# A helical minibinder on a muconolactone isomerase domain

The starting design is a 64-residue minibinder that lays two helices against a bacterial muconolactone isomerase domain-containing protein.

Target: MQLMIVGEHELGRWKEIREKVSRIFNQPPPGVRILHRYATLNGNLTFAIIEAEREEEVAKLMTELSAMSRYTVYPIYEVGEREQAEVVKEESFDSMHGPI

Starting binder: MSRREEMLEWLSRIAELAQKLFNERLEELEASGLSGREKRRRRRQILKNKRRFMRRMRRAMRAV

The binder's first helix sets M7 and W10 near the target's M1, then runs I14, L17, L21 and F22 along a target helix from E55 to T63. Its second helix rests F53 on the target's M62 and S66, while binder residues R52, R56 and M57 meet a neighbouring strand.

All structures here are computed, and each outcome reflects how a prediction model rates the interface rather than any measurement. Each design mutates the current lead, the best binder so far, which is initially the starting sequence.

## Across the two helices

With L21W and R56L, the predicted effect is strongly negative. Tryptophan covers the same target residues as leucine did (A59, K60 and T63), while position 56 gives up a salt bridge to the target's E8 and a hydrogen bond to its T72. Either mutation could be responsible.

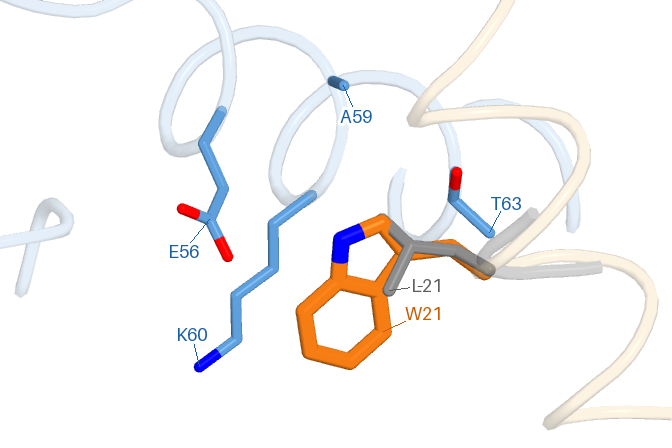
L21W beside target A59, K60 and T63, with the old side chain gray, the new one orange and target residues blue. Dashes in these pictures mark polar contacts in a single prediction; a bond that most other predictions lack is treated as absent in the text.

Combining R3M, E6W and F22L gives a poorer predicted binder. Position 3 lets go of the target's Y77, and the binder's M7 loses target M1 and I76. Positions 6 and 22 keep their partners, so a looser start to the first helix may be the cost.

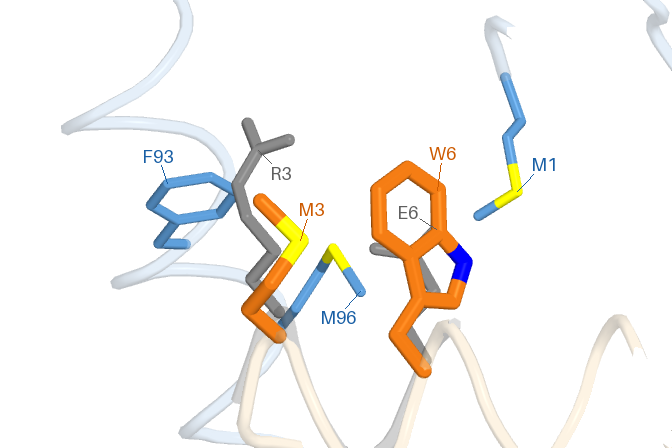
R3M and E6W near target M1, F93 and M96, with the old binder laid onto the new pose.

M7S, L17F and L21W together score about level with the current lead. Serine keeps only the target's P75, phenylalanine takes over on its E55 and E56, and tryptophan touches K60 and T63. Either these changes are tolerated, or the larger rings offset what serine gives up.

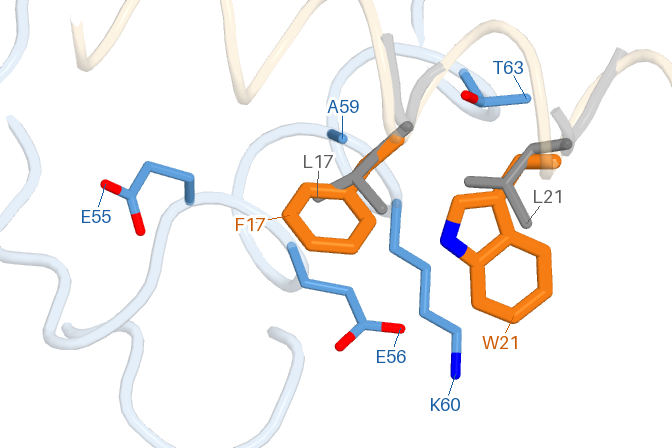
L21W and L17F along target E55, E56, A59, K60 and T63.

R3K, L11R and R52Q leave the modelled interface essentially as good as before. Lysine only grazes the target's Y77, position 11 keeps P75 but loses V73, and glutamine drops the hydrogen bonds to the target backbone at S66 and S69. Removing a positive charge beside the target's R70 may compensate.

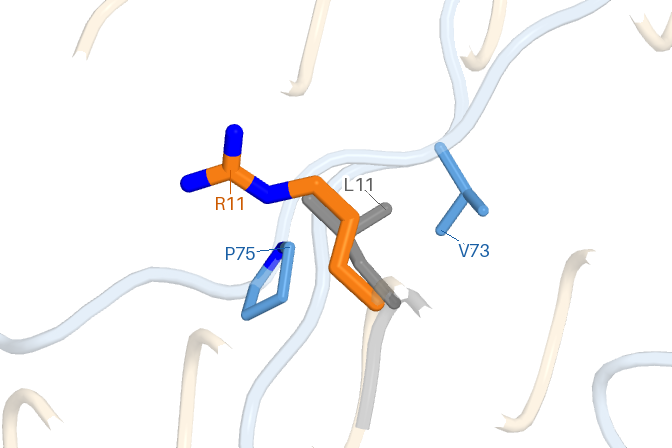
L11R next to target V73 and P75.

Pairing W10Y with F22L makes the modelled interface deteriorate sharply. Tyrosine holds the target's M1, L3 and E55 but no longer reaches A52, E53 or R54, while leucine still meets T63. The lost coverage points to position 10, where a polar hydroxyl may fit badly.

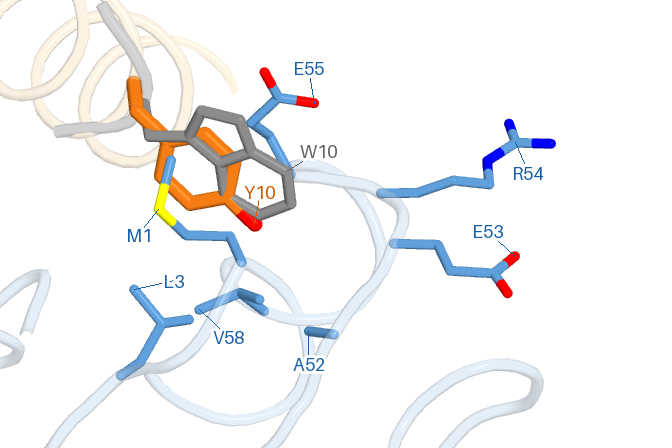
W10Y among target M1, L3, A52, E53, R54 and E55.

The design with M7D, R25W and R56F scores far below the current lead. Tryptophan settles on the target's T63, but phenylalanine cannot make arginine's polar links, and aspartate retains only the target's P75. A charge in methionine's largely nonpolar surroundings is plausibly expensive.

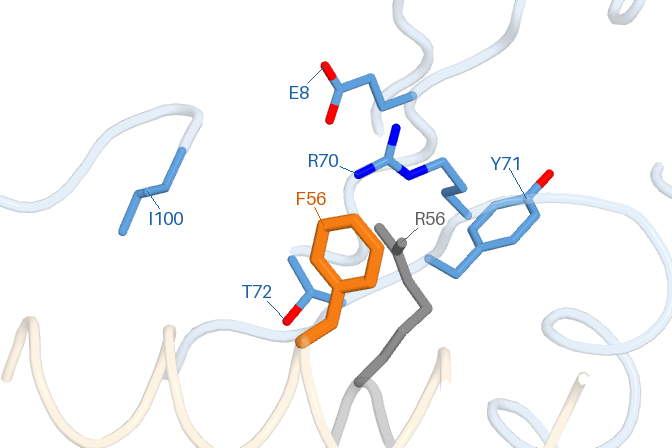
R56F near target E8, R70, Y71 and T72.

For F22L, R56Y and M57F, the predicted effect is negative. Tyrosine trades arginine's polar links for a hydrogen bond to the target's R70, and position 57 comes away from target V73. Leucine preserves the T63 contact, though every design carrying F22L so far has fallen behind.

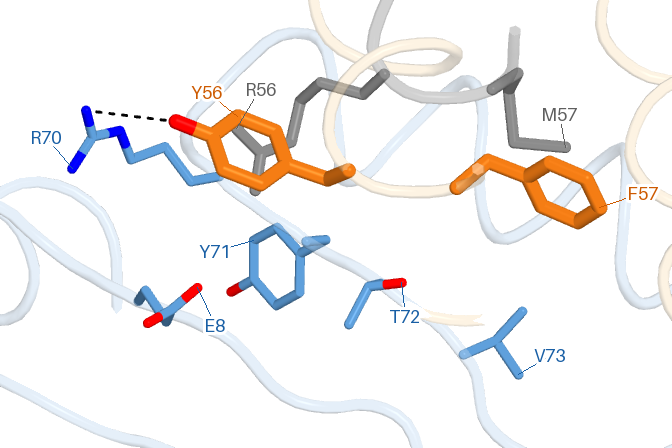
R56Y and M57F by target E8 and the strand from R70 to V73.

M7Q, L21G and R25K yield a poorer predicted binder. Lysine gains a salt bridge to the target's E64, but glutamine keeps only P75 and glycine leaves A59 and K60 uncovered. Glycine also tends to destabilize helices, and the new charge pair apparently cannot repay these losses.

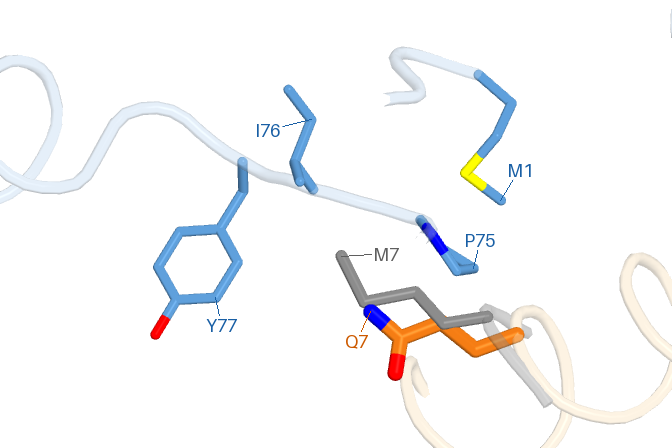
M7Q beside target M1, P75, I76 and Y77.

With R3W, A18S and R25G, the modelled interface deteriorates badly. Tryptophan merely brushes the target's Y77, serine stays at the fringe of A59 and T63, and glycine has no lasting partner. The binder's M7 also loses target M1, I76 and Y77, suggesting a less well seated helix.

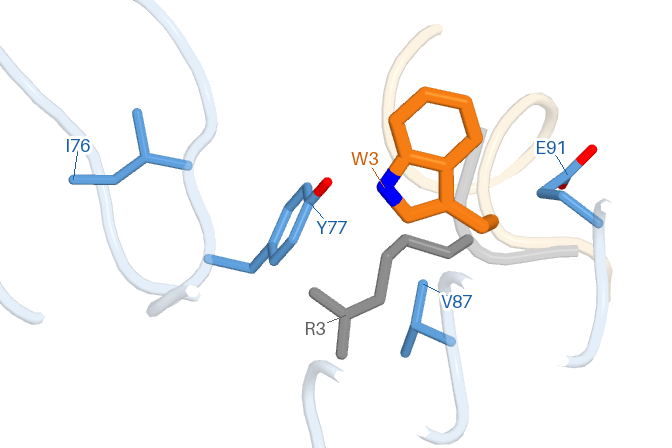
R3W near target I76, Y77, V87 and E91.

E6F, W10Y and L21I have a large negative predicted effect. Positions 6 and 21 hold their contacts, but tyrosine again misses the target's A52 through R54, and the binder's M7 again loses packing. The repeat strengthens the case against W10Y without isolating it.

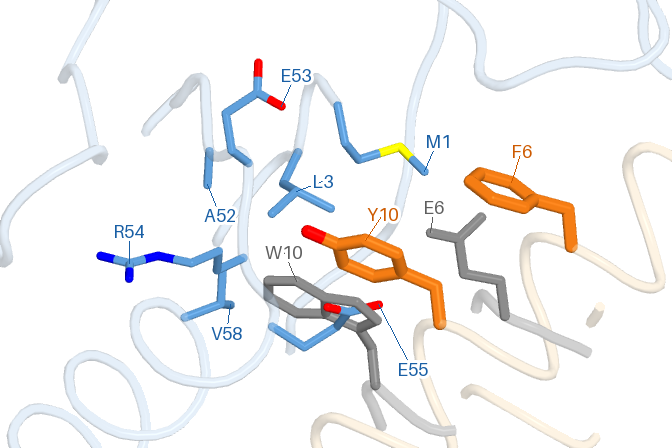
W10Y and E6F around target M1, L3 and A52 through E55.

## Around the target's central helix

A18L with F53N makes a much poorer predicted binder. Leucine reaches the target's A59 and M62, while asparagine only skims the M62 and S66 surface that phenylalanine covered. The binder's I14 loses target A59 and its F22 loses T63, so crowding at position 18 may compound the missing ring.

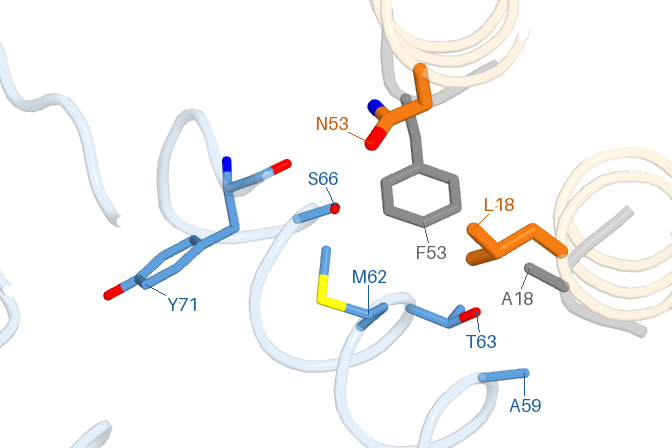
F53N and A18L facing target A59, M62, S66 and Y71.

L11F, R25Y and F53T score below the current lead. Tyrosine adds a hydrogen bond to the target's T63, but threonine leaves M62, and binder positions 11 and 57 both lose target V73. Nonpolar coverage seems to be worth more than the added bond.

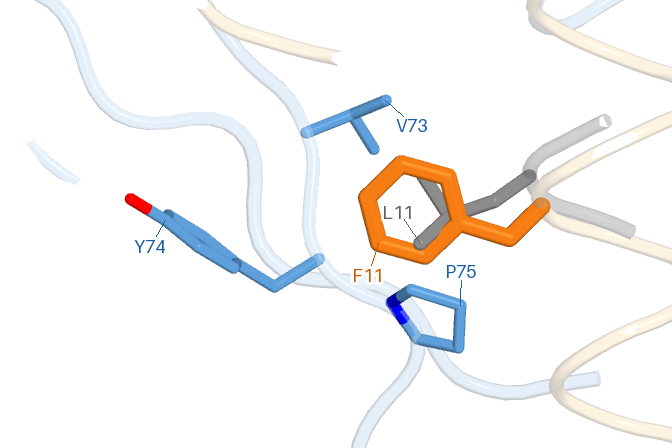
L11F beside target V73, Y74 and P75.

The predicted effect of I14F, F22V and R25W is severely negative. The binder cannot be placed reliably, so there are no new contacts to interpret. Its original I14 fits among the target's E55, V58, A59 and V73, where a ring may simply be too large.

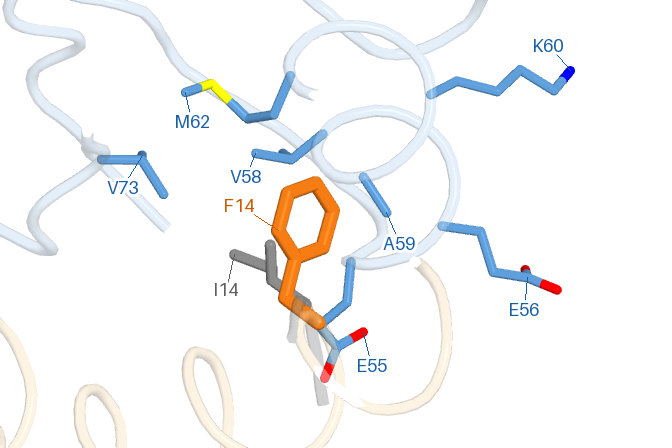
I14F laid onto the earlier design's pose, near target E55, V58, A59 and V73.

W10F, I14W and R56S land far below the current lead. Again the pose is too uncertain for contacts to explain the result. Both unplaced designs put an aromatic residue at position 14, which suggests limited room against the target helix.

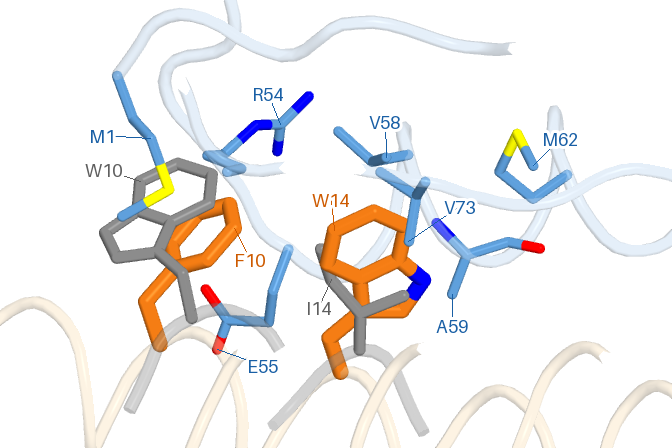
W10F and I14W with target M1, E55, V58, A59 and V73.

## The target's strands and the loop before E55

With R42Q and R56M, the modelled interface improves, and this design becomes the current lead. Position 42 has no stable target contact before or after, making R56M the likelier cause. Methionine gives up the salt bridge to the target's E8 and lies against R70 and T72. That bridge is evidently dispensable, and a flexible, unbranched nonpolar chain may suit the strand.

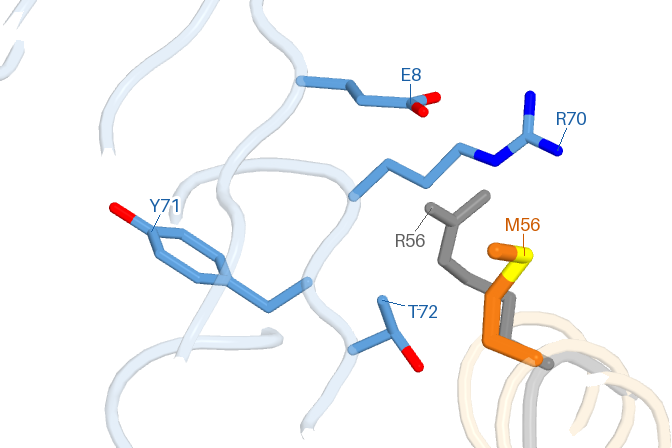
R56M against target R70, Y71 and T72, with E8 also drawn.

Adding W10F, I14V and V64L produces a better predicted binder, and all three join R42Q and R56M in the current lead. Phenylalanine keeps the target's A52 through R54, which tyrosine lost, and exchanges L3 for V58. Valine preserves contact with target E55, V58 and A59 using less bulk, and the terminal leucine picks up P75. The credit cannot be divided, but W10F now looks an unlikely sole cause of the earlier setback alongside I14W.

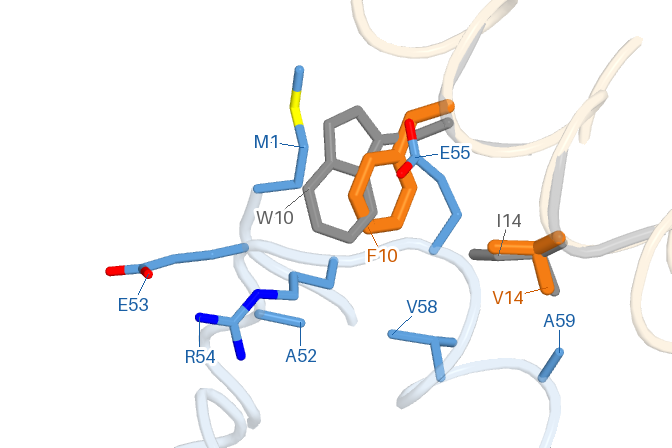
W10F and I14V among target M1, A52 through E55, V58 and A59, with the old binder laid onto the new pose.

## Near the target's T63 and T72

E6R, L21G and R25K score well below this lead. Arginine scarcely reaches the target's M1, and glycine abandons A59 and K60. Lysine meets target T63 and A67 and pairs with E64, yet once more that seems too little to replace leucine.

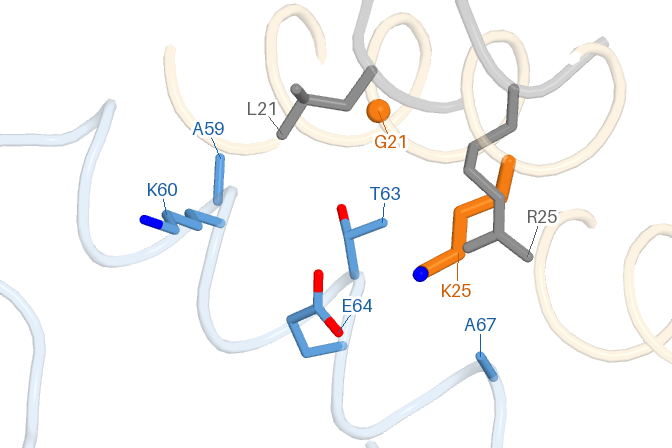
R25K and L21G along target A59, K60, T63, E64 and A67.

Under M7Q, L17K and M56Q, the modelled interface deteriorates steeply. Position 7 loses the target's L3, lysine stays on E55 and E56 without forming a salt bridge, and position 56 slips from Y71 and V73 toward R70. All three replace nonpolar side chains with polar ones, which probably cost more to bury.

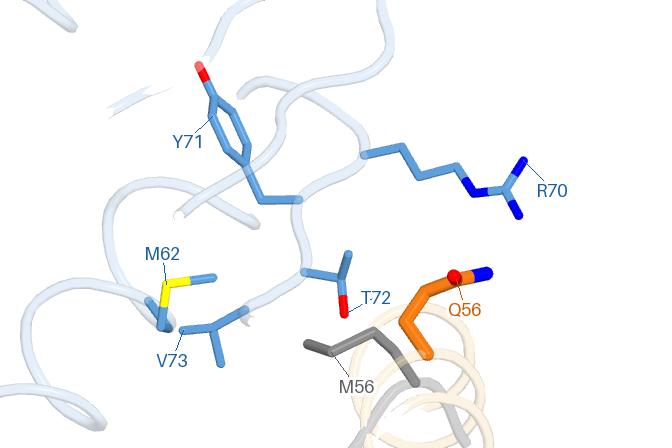
M56Q near target M62 and R70 through V73.

L21G, R25K and R55A give a far poorer predicted binder. Glycine loses the target's A59, K60 and T63, lysine only brushes T63, and position 55 has no regular partner either way. Every L21G design falls behind, plausibly through lost packing and a floppier helix, although R25K always accompanies it.

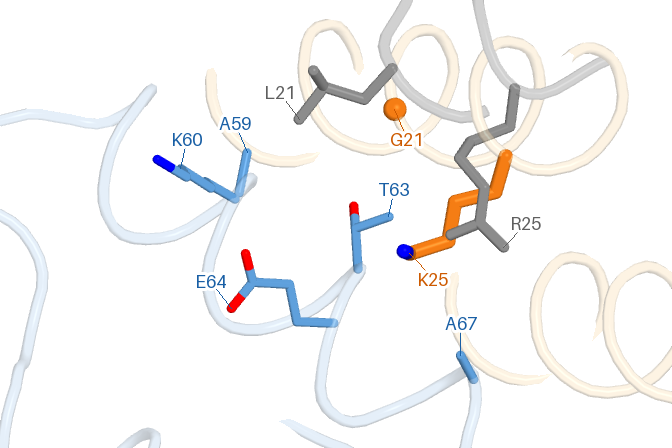
L21G and R25K beside target A59, K60, T63 and E64.

## What this target wants

The best design overall carries W10F, I14V, R42Q, R56M and V64L. It scores above the starting binder, and its interface is predicted with confidence.

Best binder: MSRREEMLEFLSRVAELAQKLFNERLEELEASGLSGREKRRQRRQILKNKRRFMRMMRRAMRAL

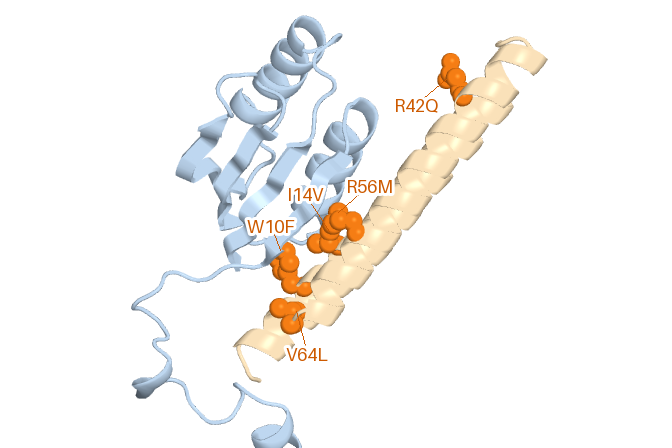
The whole complex, with the target pale blue, the binder pale orange and side chains that differ from the start as orange spheres.

The predictions favor nonpolar side chains of well-matched size. On the binder's first helix, that means methionine at 7 against target M1, L3 and P75, phenylalanine at 10 against A52 through E55, a compact valine at 14 by V58 and A59, and leucine at 21 over A59, K60 and T63. The binder's L17 and F22 complete this face.

On the second helix, they favor phenylalanine at 53 over the target's M62 and methionine at 56 along Y71 through V73, followed by a terminal leucine reaching P75.

They disfavor rings at binder position 14, tyrosine at 10, glycine at 21, small polar residues at 53, and aspartate or glutamine at 7. New salt bridges and hydrogen bonds do not rescue the designs that give up packing. Because every mutation comes with others, each of these preferences remains an inference.